# A nanobody against cytochrome c oxidase subunit II

The target is cytochrome c oxidase subunit II from Betaproteobacteria, possibly a single domain of it, and the binder is a 125-residue nanobody. All structures and outcomes here are computed predictions, and none has been verified by measurement.

Target sequence: MRRIRGGIALLGLLAGLCGGFGPAQDAVKSADKGADKEKVIKIVAQRFKYTPNEIVLKTGPPVVLEITALDFMHGFKVPDLNLRVDLPPGKPTRLRLTPEKAGVYDFLCDNFCGSGHEEMNGRIIVRD

Starting nanobody: DVQLVESGGGLVNPGGSLRLSCAASGRTGSIYALGWFRQAPGKEREFVVAINLNGIGLDAVSLEGRFTISRDNAKNTVYLQINSLRPEDTAVYYCASTSSDNLWDIYKGADKAYWGQGTLVTVSS

Here is the predicted structure of the unmutated complex.
């Protein structure tokens, strides 16, 4: 009985942060070594959307965007970061960002994918 | 017009760490991205990681978590930190640069890439 709901209950105090992420569950035991610094955000690209299409980051900590194209090759272009990369289907593309400047950075698919192509966009919101 | 010089290779034990450096010289103002590739004995050269001039990285999925690129703008130098080294990481590690404004071009080894001579990493078994 004594080890059932053990010392993990304290992590629940920040329940407001339970935004449905689980990318760092392997690193939970090393939380005090928070030197991992990496948060992984999974994005799905498919005709004609990115899911999610709004990503909120803070300046400072590095973040990985792990982008998977489900149907065929898409593009991921962030003009204000001078970034363009292909998203081949079948395996994730991992982009590493270390946001330094607050702002709104629009992204879009620039690989023509049909009549709904111009609707395939989103934004990265970086806050101080 | 761009010269790349890798350093930091050597013999290491399994589980160890290495930090490779790639120093760029010449027309460094034309560099959009720098990256690392490797070629193991008997294998084709493979992409490891790249970083553009705005600090956005592109990682190879199969090497997730063990390979970290960083840059020092004052020295025109990028670093590859390799942790938890395994015998299969034994390879010649190459630095590459591209002047293309598309990070994809360095990933595909585009015609506009400049290459260094490589540095050998050997992980004992």
């Amino acid at each position: 009985m004594r080890r059932i709901r053990g010392g993990i209950a304290l992590l629940g105090l920040l329940a407001g942060l339970c935004g449905g992420f689980g990318p760092a569950q392997d690193a939970v035991k090393s939380a005090d070594k928070g030197a991992d610094k990496e948060k992984v955000i999974k994005i799905v690209a498919q005709r004609f959307k990115y899911t999610p299409n709004e990503i909120v980051l803070k300046t400072g900590p590095p973040v990985v965007l792990e982008i998977t194209a489900l149907d065929f090759m898409h593009g991921f272009k962030v003009p204000d970061l001078n970034l363009r990369v292909d998203l081949p289907p079948g395996k994730p593309t991992r982009l590493r960002l270390t946001p330094e400047k607050a702002g709104v950075y629009d992204f879009l698919c620039d690989n023509f994918c049909g009549s709904g192509h111009e609707e395939m966009n989103g934004r990265i919101i970086v806050r101080d | 017009d761009v010269q790349l010089v890798e350093s930091g290779g050597g013999l290491v034990n399994p589980g160890g760490s290495l930090r490779l450096s790639c120093a760029a010289s010449g027309r460094t103002g034309s560099i959009y991205a720098l990256g690392w590739f490797r070629q193991a004995p008997g294998k084709e050269r493979e992409f490891v990681v790249a970083i553009n001039l705005n600090g956005i990285g592109l990682d190879a999925v199969s090497l997730e978590g063990r390979f970290t690129i960083s840059r020092d703008n004052a020295k025109n130098t990028v670093y590859l930190q390799i942790n938890s080294l395994r015998p299969e990481d034994t390879a010649v590690y190459y630095c590459a640069s591209t002047s293309s404004d598309n990070l994809w071009d360095i990933y595909k080894g585009a015609d506009k890439a400049y290459w260094g001579q490589g540095t050998l990493v050997t992980v004992s078994s």

Residues are numbered sequentially along each chain, with no antibody numbering scheme. The starting design sits against two strand segments of the target, N82 to D86 and T93 to L97. In CDR2, binder G57 and D59 pair their backbones with target R96 and R94, and D59 also forms a salt bridge with R96. Binder I56 rests on target L81, L83 and L97, while Y32 of CDR1 and N52 of CDR2 hydrogen-bond to the backbone of target N82.

In CDR3, binder L103 pairs its backbone with target R84, N102 lies against that arginine, W104 covers target D86, and Y107 hydrogen-bonds to target K91. Framework residue V61 leans on target P92 and R94. Every swap is made in the binder, and each mutant is compared with the baseline, the best design up to that point.

Mutant 1. With L103I, binding is expected to decrease relative to the baseline. This CDR3 position keeps its backbone hydrogen bond to target R84, but the binder shifts. Isoleucine branches closer to the main chain than leucine and may sit less comfortably here, although the contacts show no clear cause.

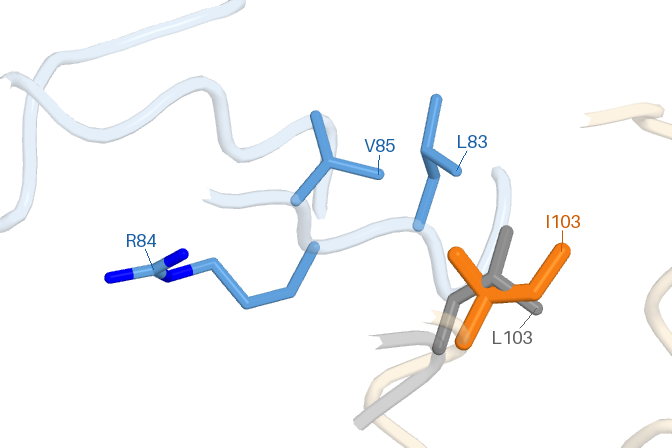
L103I beside target L83, R84 and V85, with the old side chain in gray, the new one in orange and target residues in blue. Each close-up shows one of several predicted models, with close polar atoms joined by dashes; a bond that most other predictions lack is treated as absent in the text.

Mutant 2. I56F brings a large predicted loss in affinity. Phenylalanine meets the same target leucines as isoleucine, L81, L83 and L97, yet the pose moves. Both side chains are hydrophobic, so the likely difficulty is fitting a broad, rigid ring onto this patch.

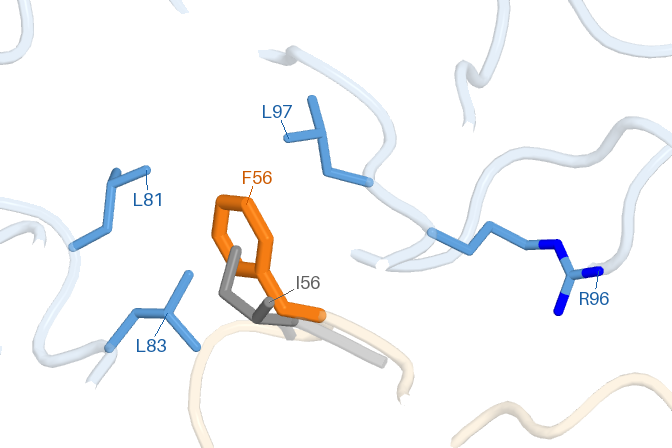
I56F with target L81, L83, R96 and L97.

Mutant 3. G57W+L58D is predicted to bind much worse. No reliable pose emerges. In the baseline, G57 bonds to the backbone of target R96 and L58 grazes target T93, R94 and L95. A bulky indole or a charge near nonpolar L95 could disturb this CDR2 pairing, and the two effects cannot be separated.

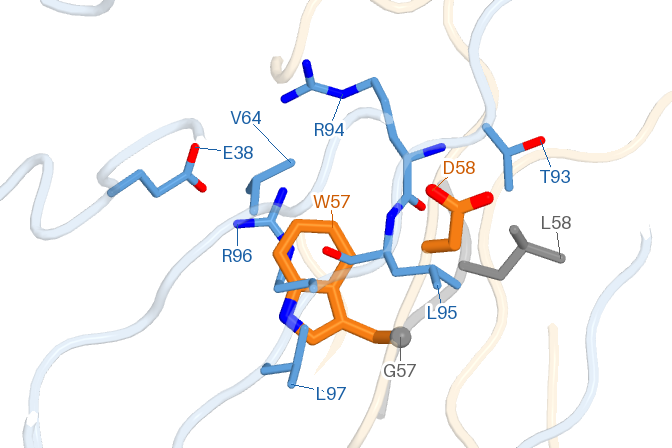
G57W+L58D overlaid on the baseline pose, near target T93 to L97.

Mutant 4. For N52F+N102Y, binding is expected to fall steeply. The binder has no dependable placement. Phenylalanine cannot offer a side-chain hydrogen bond to the backbone of target N82, and tyrosine needs more room than asparagine beside target R84. Either swap could be responsible.

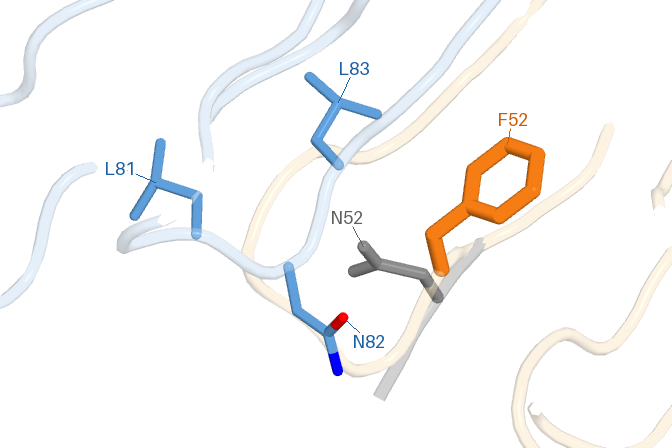
N52F overlaid on the baseline pose, with target L81, N82 and L83.

Mutant 5. N52Q+N102D shows a large loss in computed affinity. Q52 bonds to the backbone of target L81 as well as N82, and D102 stays against target R84 without forming a salt bridge. As the pose shifts, binder N54 trades packing on target L81 for a backbone-directed hydrogen bond, and binder D59 gains a salt bridge to target R94. These added polar contacts leave the loss unexplained.

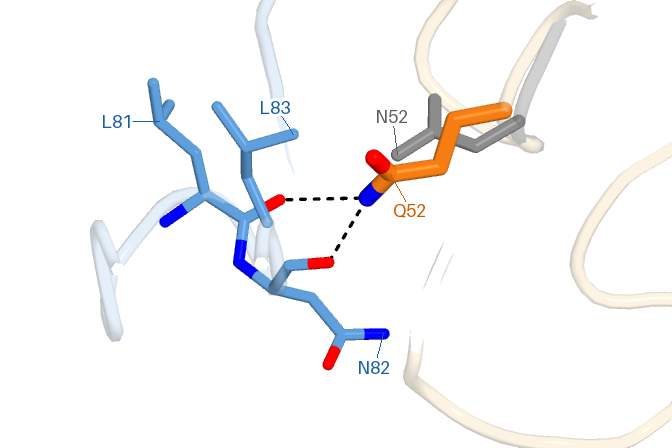
N52Q with target L81, N82 and L83.

Mutant 6. Y32L+L103Y is modelled as a far weaker binder. Its position on the target is uncertain. Leucine removes the CDR1 hydroxyl that can bond to the backbone of target N82, while tyrosine adds bulk where CDR3 pairs with target R84. Both changes plausibly unsettle the same target strand.

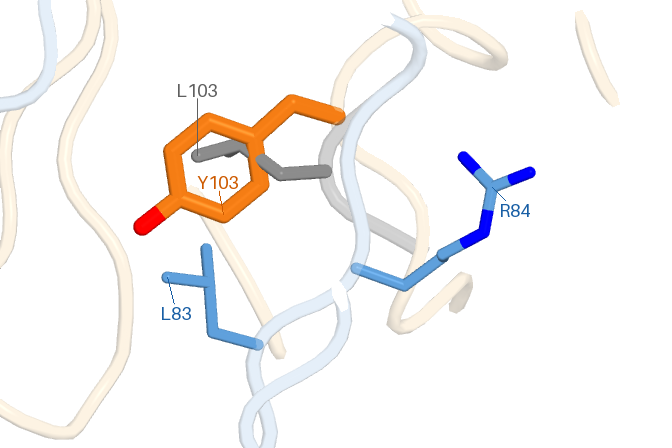
L103Y overlaid on the baseline pose, with target L83 and R84.

Mutant 7. With D59E, binding is expected to increase. Aspartate forms a salt bridge with target R96 alone, whereas glutamate bridges R94 and R96, lies against both, and keeps the backbone bond to R94. The extra methylene probably gives the carboxylate the reach to serve both arginines, which project from the same face of the strand. D59E enters the baseline.

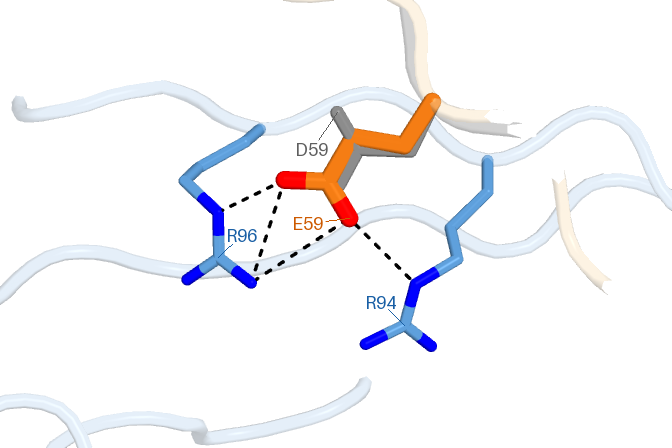
D59E with target R94 and R96.

Mutant 8. L53Y gives a predicted loss in affinity. Leucine at this CDR2 position rests against target N82, but tyrosine finds no lasting contact. The binder moves, and its Y32 loses both its hydrogen bond and its packing with N82. The cost may therefore come largely through a neighbouring loop.

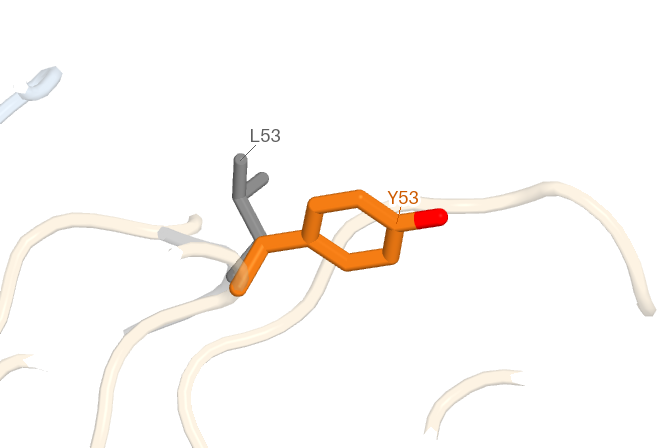
L53Y, with no target residue near enough to be drawn.

Mutant 9. L58F+D101N is predicted to bind far worse. The model cannot place it with confidence. In the current baseline, L58 nestles against target V85 and L95, while D101 in CDR3 only brushes target R84. Crowding by the ring is a reasonable suspicion, though the charge is removed at the same time.

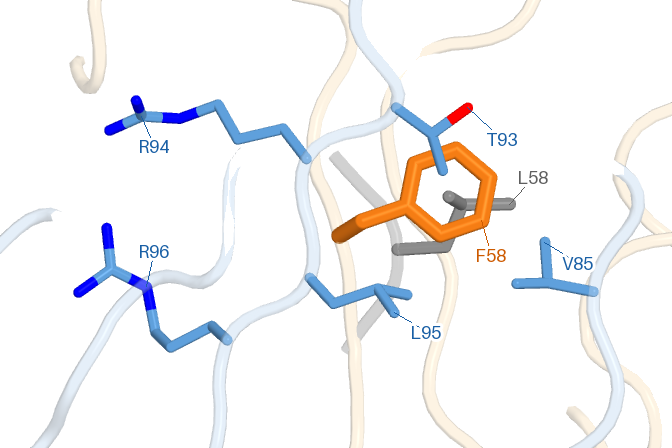
L58F overlaid on the baseline pose, with target V85 and T93 to R96.

Mutant 10. For Y32F+L58N, binding is expected to drop sharply. No trustworthy pose results. Phenylalanine lacks the hydroxyl for bonding to target N82, and asparagine brings a polar amide to nonpolar target V85 and L95. Each is a plausible mismatch, but neither is tested alone.

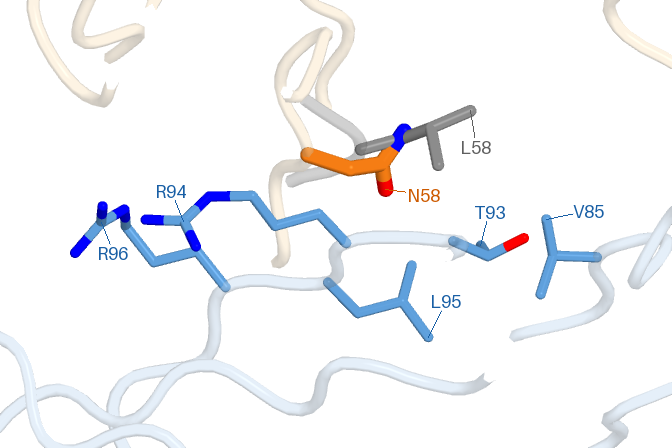
L58N overlaid on the baseline pose, with target V85 and T93 to R96.

Mutant 11. G57I+W104G yields a gain in computed affinity. I57 preserves the backbone bond to target R96 and adds side-chain packing against it. G104 gives up the tryptophan's contact with target V85, D86 and P88, and only skims R84 and V85. Binder L53 and N54 also lose their packing and hydrogen bond, respectively, with target N82. The gain could reflect the strand-favoring isoleucine, relief from a bulky ring, or both. Both swaps join the baseline.

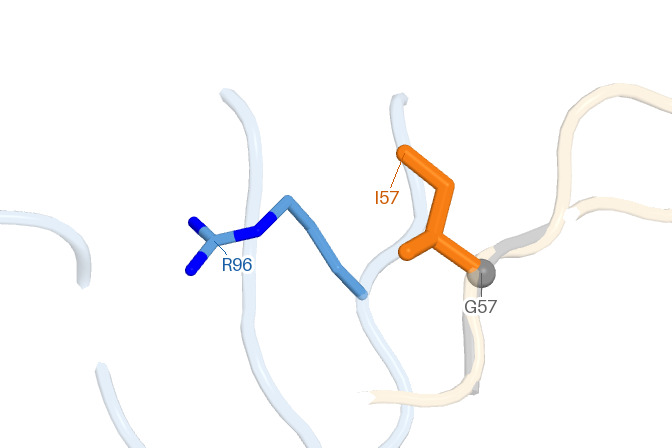
G57I with target R96.

Mutant 12. I56M+E59Q is predicted to bind much more weakly. It settles into no convincing pose. Glutamine has the reach of glutamate but lacks the charge for salt bridges with target R94 and R96, and methionine puts a more flexible chain on target L81 and L83. Lost charge pairing is an appealing explanation, though unproven in a double swap.

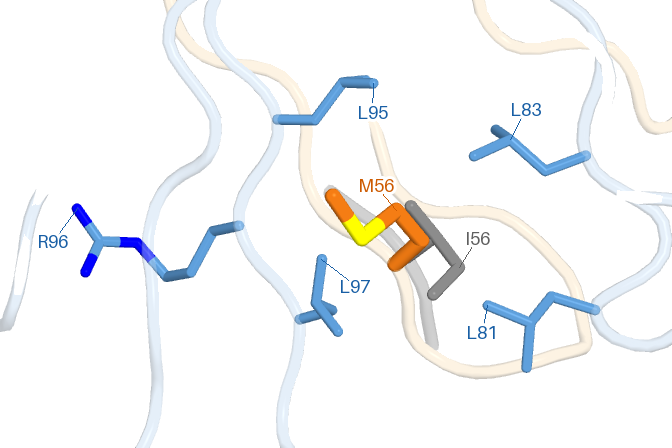
I56M overlaid on the baseline pose, with target L81, L83 and L95 to L97.

Mutant 13. With L58I, binding is expected to decrease greatly. Isoleucine still touches target L95, but the pose changes. Since the two residues are isomers, the position seems sensitive to shape as well as hydrophobicity. That reading also fits the earlier mutants carrying aspartate, phenylalanine or asparagine here.

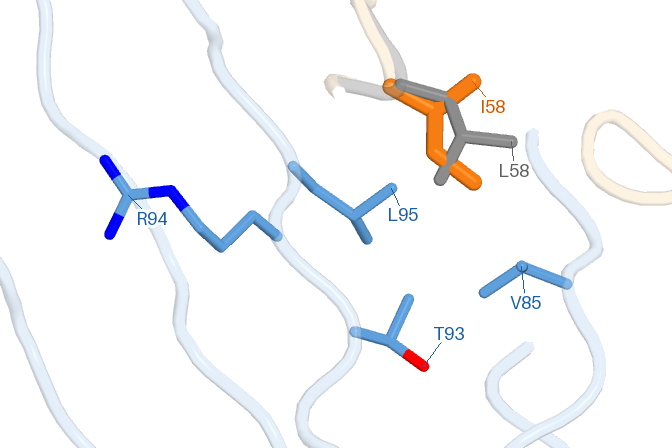
L58I with target V85, T93, R94 and L95.

Mutant 14. G104S produces a predicted gain in affinity. Where glycine hardly meets the target, serine lies against target D86 and hydrogen-bonds to its backbone. A small hydroxyl side chain appears able to use this strand edge without the bulk of the original tryptophan. S104 is carried into the baseline.

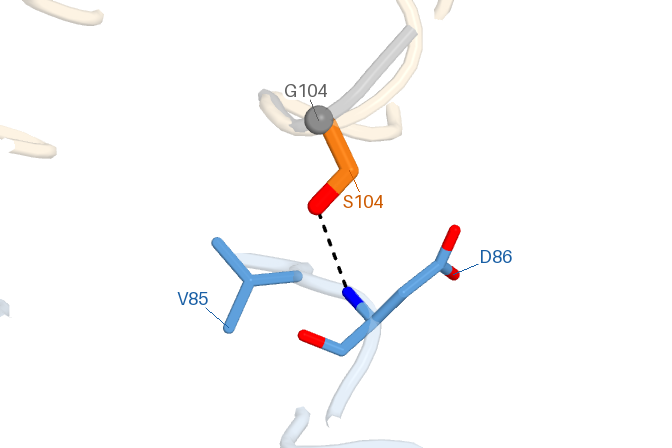
G104S with target V85 and D86.

Mutant 15. Y32N+I57Y is modelled to bind far worse. Y57 retains the backbone bond and packing with target R96 and adds a hydrogen bond to it, but the short N32 loses touch with target N82. The pose shifts, binder N54 regains a bond to N82, and binder E59 moves its packing from target R96 to R94. Loss of the CDR1 anchor may outweigh the new bonds, although the ring at 57 could also contribute.

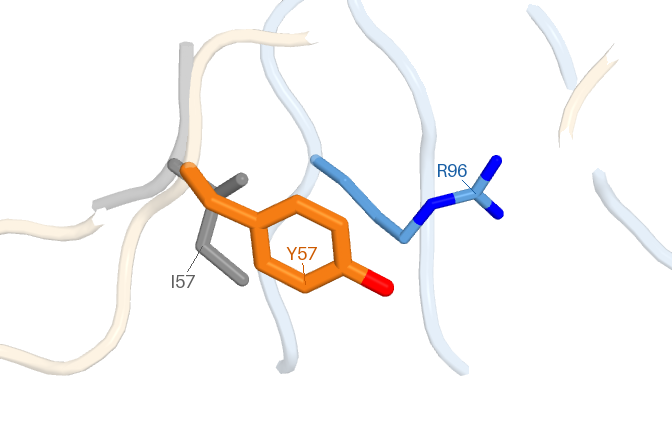
I57Y with target R96.

Mutant 16. For D101N+L103I, binding is expected to stay about level. Position 101 remains marginal to target R84, and I103 keeps its backbone bond there while losing contact with target V85. In the shifted pose, binder Y32 gains a bond to the R84 backbone, binder L58 reaches V85, and binder V61 leaves target P92. These changes may cancel. The cost of L103I in mutant 1 thus seems to depend on context, and the baseline is unchanged.

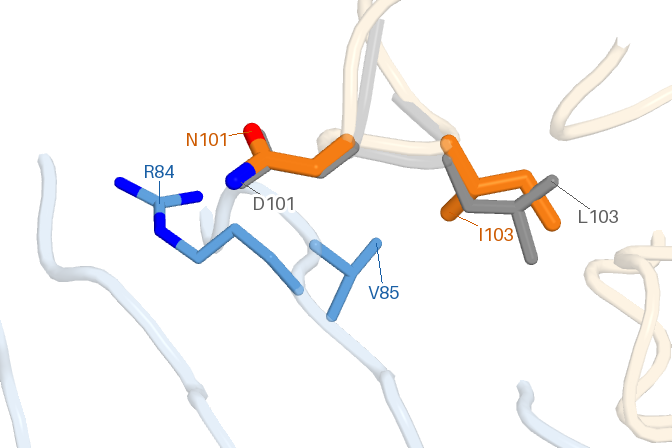
D101N+L103I with target R84 and V85.

Mutant 17. Y32F+I56L gives a loss in predicted affinity. F32 still rests on target N82 but no longer bonds to its backbone, while L56 extends the contact with target L81 and L83 to L97. The binder shifts, bringing its D105 near the like charge of target D86. The missing hydrogen bond and this repulsion may outweigh the wider hydrophobic contact.

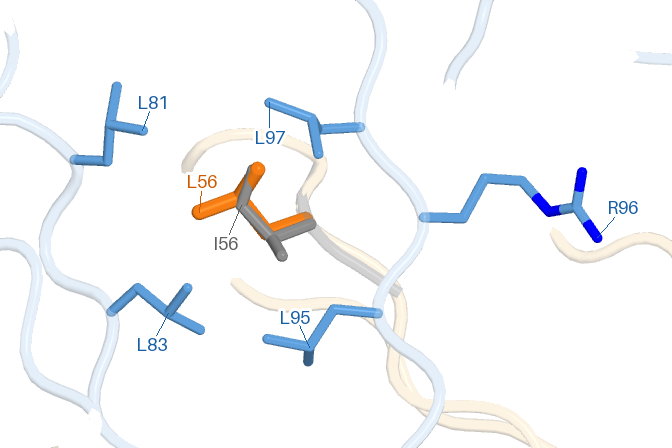
I56L with target L81, L83 and L95 to L97.

The best design overall is mutant 14, which differs from the start by G57I+D59E+W104S. It is predicted to bind far better than the starting nanobody, and its interface is modelled with confidence. Alongside S104, binder N102 hydrogen-bonds to target D86 and binder K108 forms a salt bridge with it.

Final nanobody: DVQLVESGGGLVNPGGSLRLSCAASGRTGSIYALGWFRQAPGKEREFVVAINLNGIILEAVSLEGRFTISRDNAKNTVYLQINSLRPEDTAVYYCASTSSDNLSDIYKGADKAYWGQGTLVTVSS

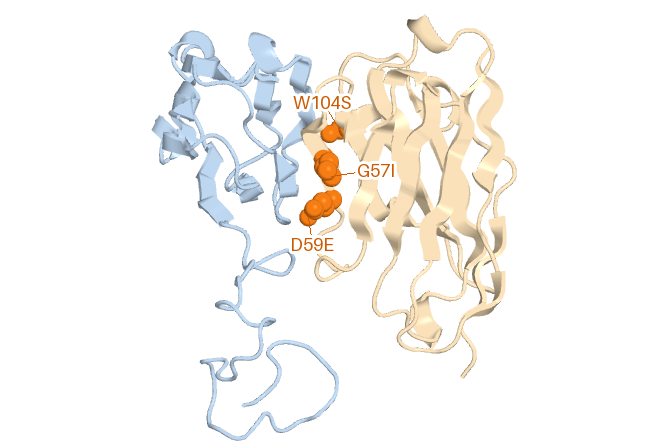
The final complex, with the target in pale blue, the binder in pale orange and the side chains that differ from the start as orange spheres.

The predictions favor a binder that pairs its backbone with the target's strands, through positions 57 and 59 to target R96 and R94, and through 103 to target R84. At binder 59 they favor glutamate, acidic and long enough for both R94 and R96. At binder 104 they favor serine, small and able to bond to the backbone of target D86. Isoleucine at 57 appears compatible with R96, though its benefit is never isolated.

The target's hydrophobic surface appears to want precise aliphatic shapes, with binder I56 on target L81 and L83, and binder L58 on target L95. Binder Y32 and N52 are worth keeping as hydrogen-bond partners for the backbone of target N82, although the evidence comes from double swaps. The predictions argue against aromatic rings at binder 53 and 56 and against even an isomeric swap at 58. More tentatively, they discourage removing the charge at 59 or bringing an acid close to target D86.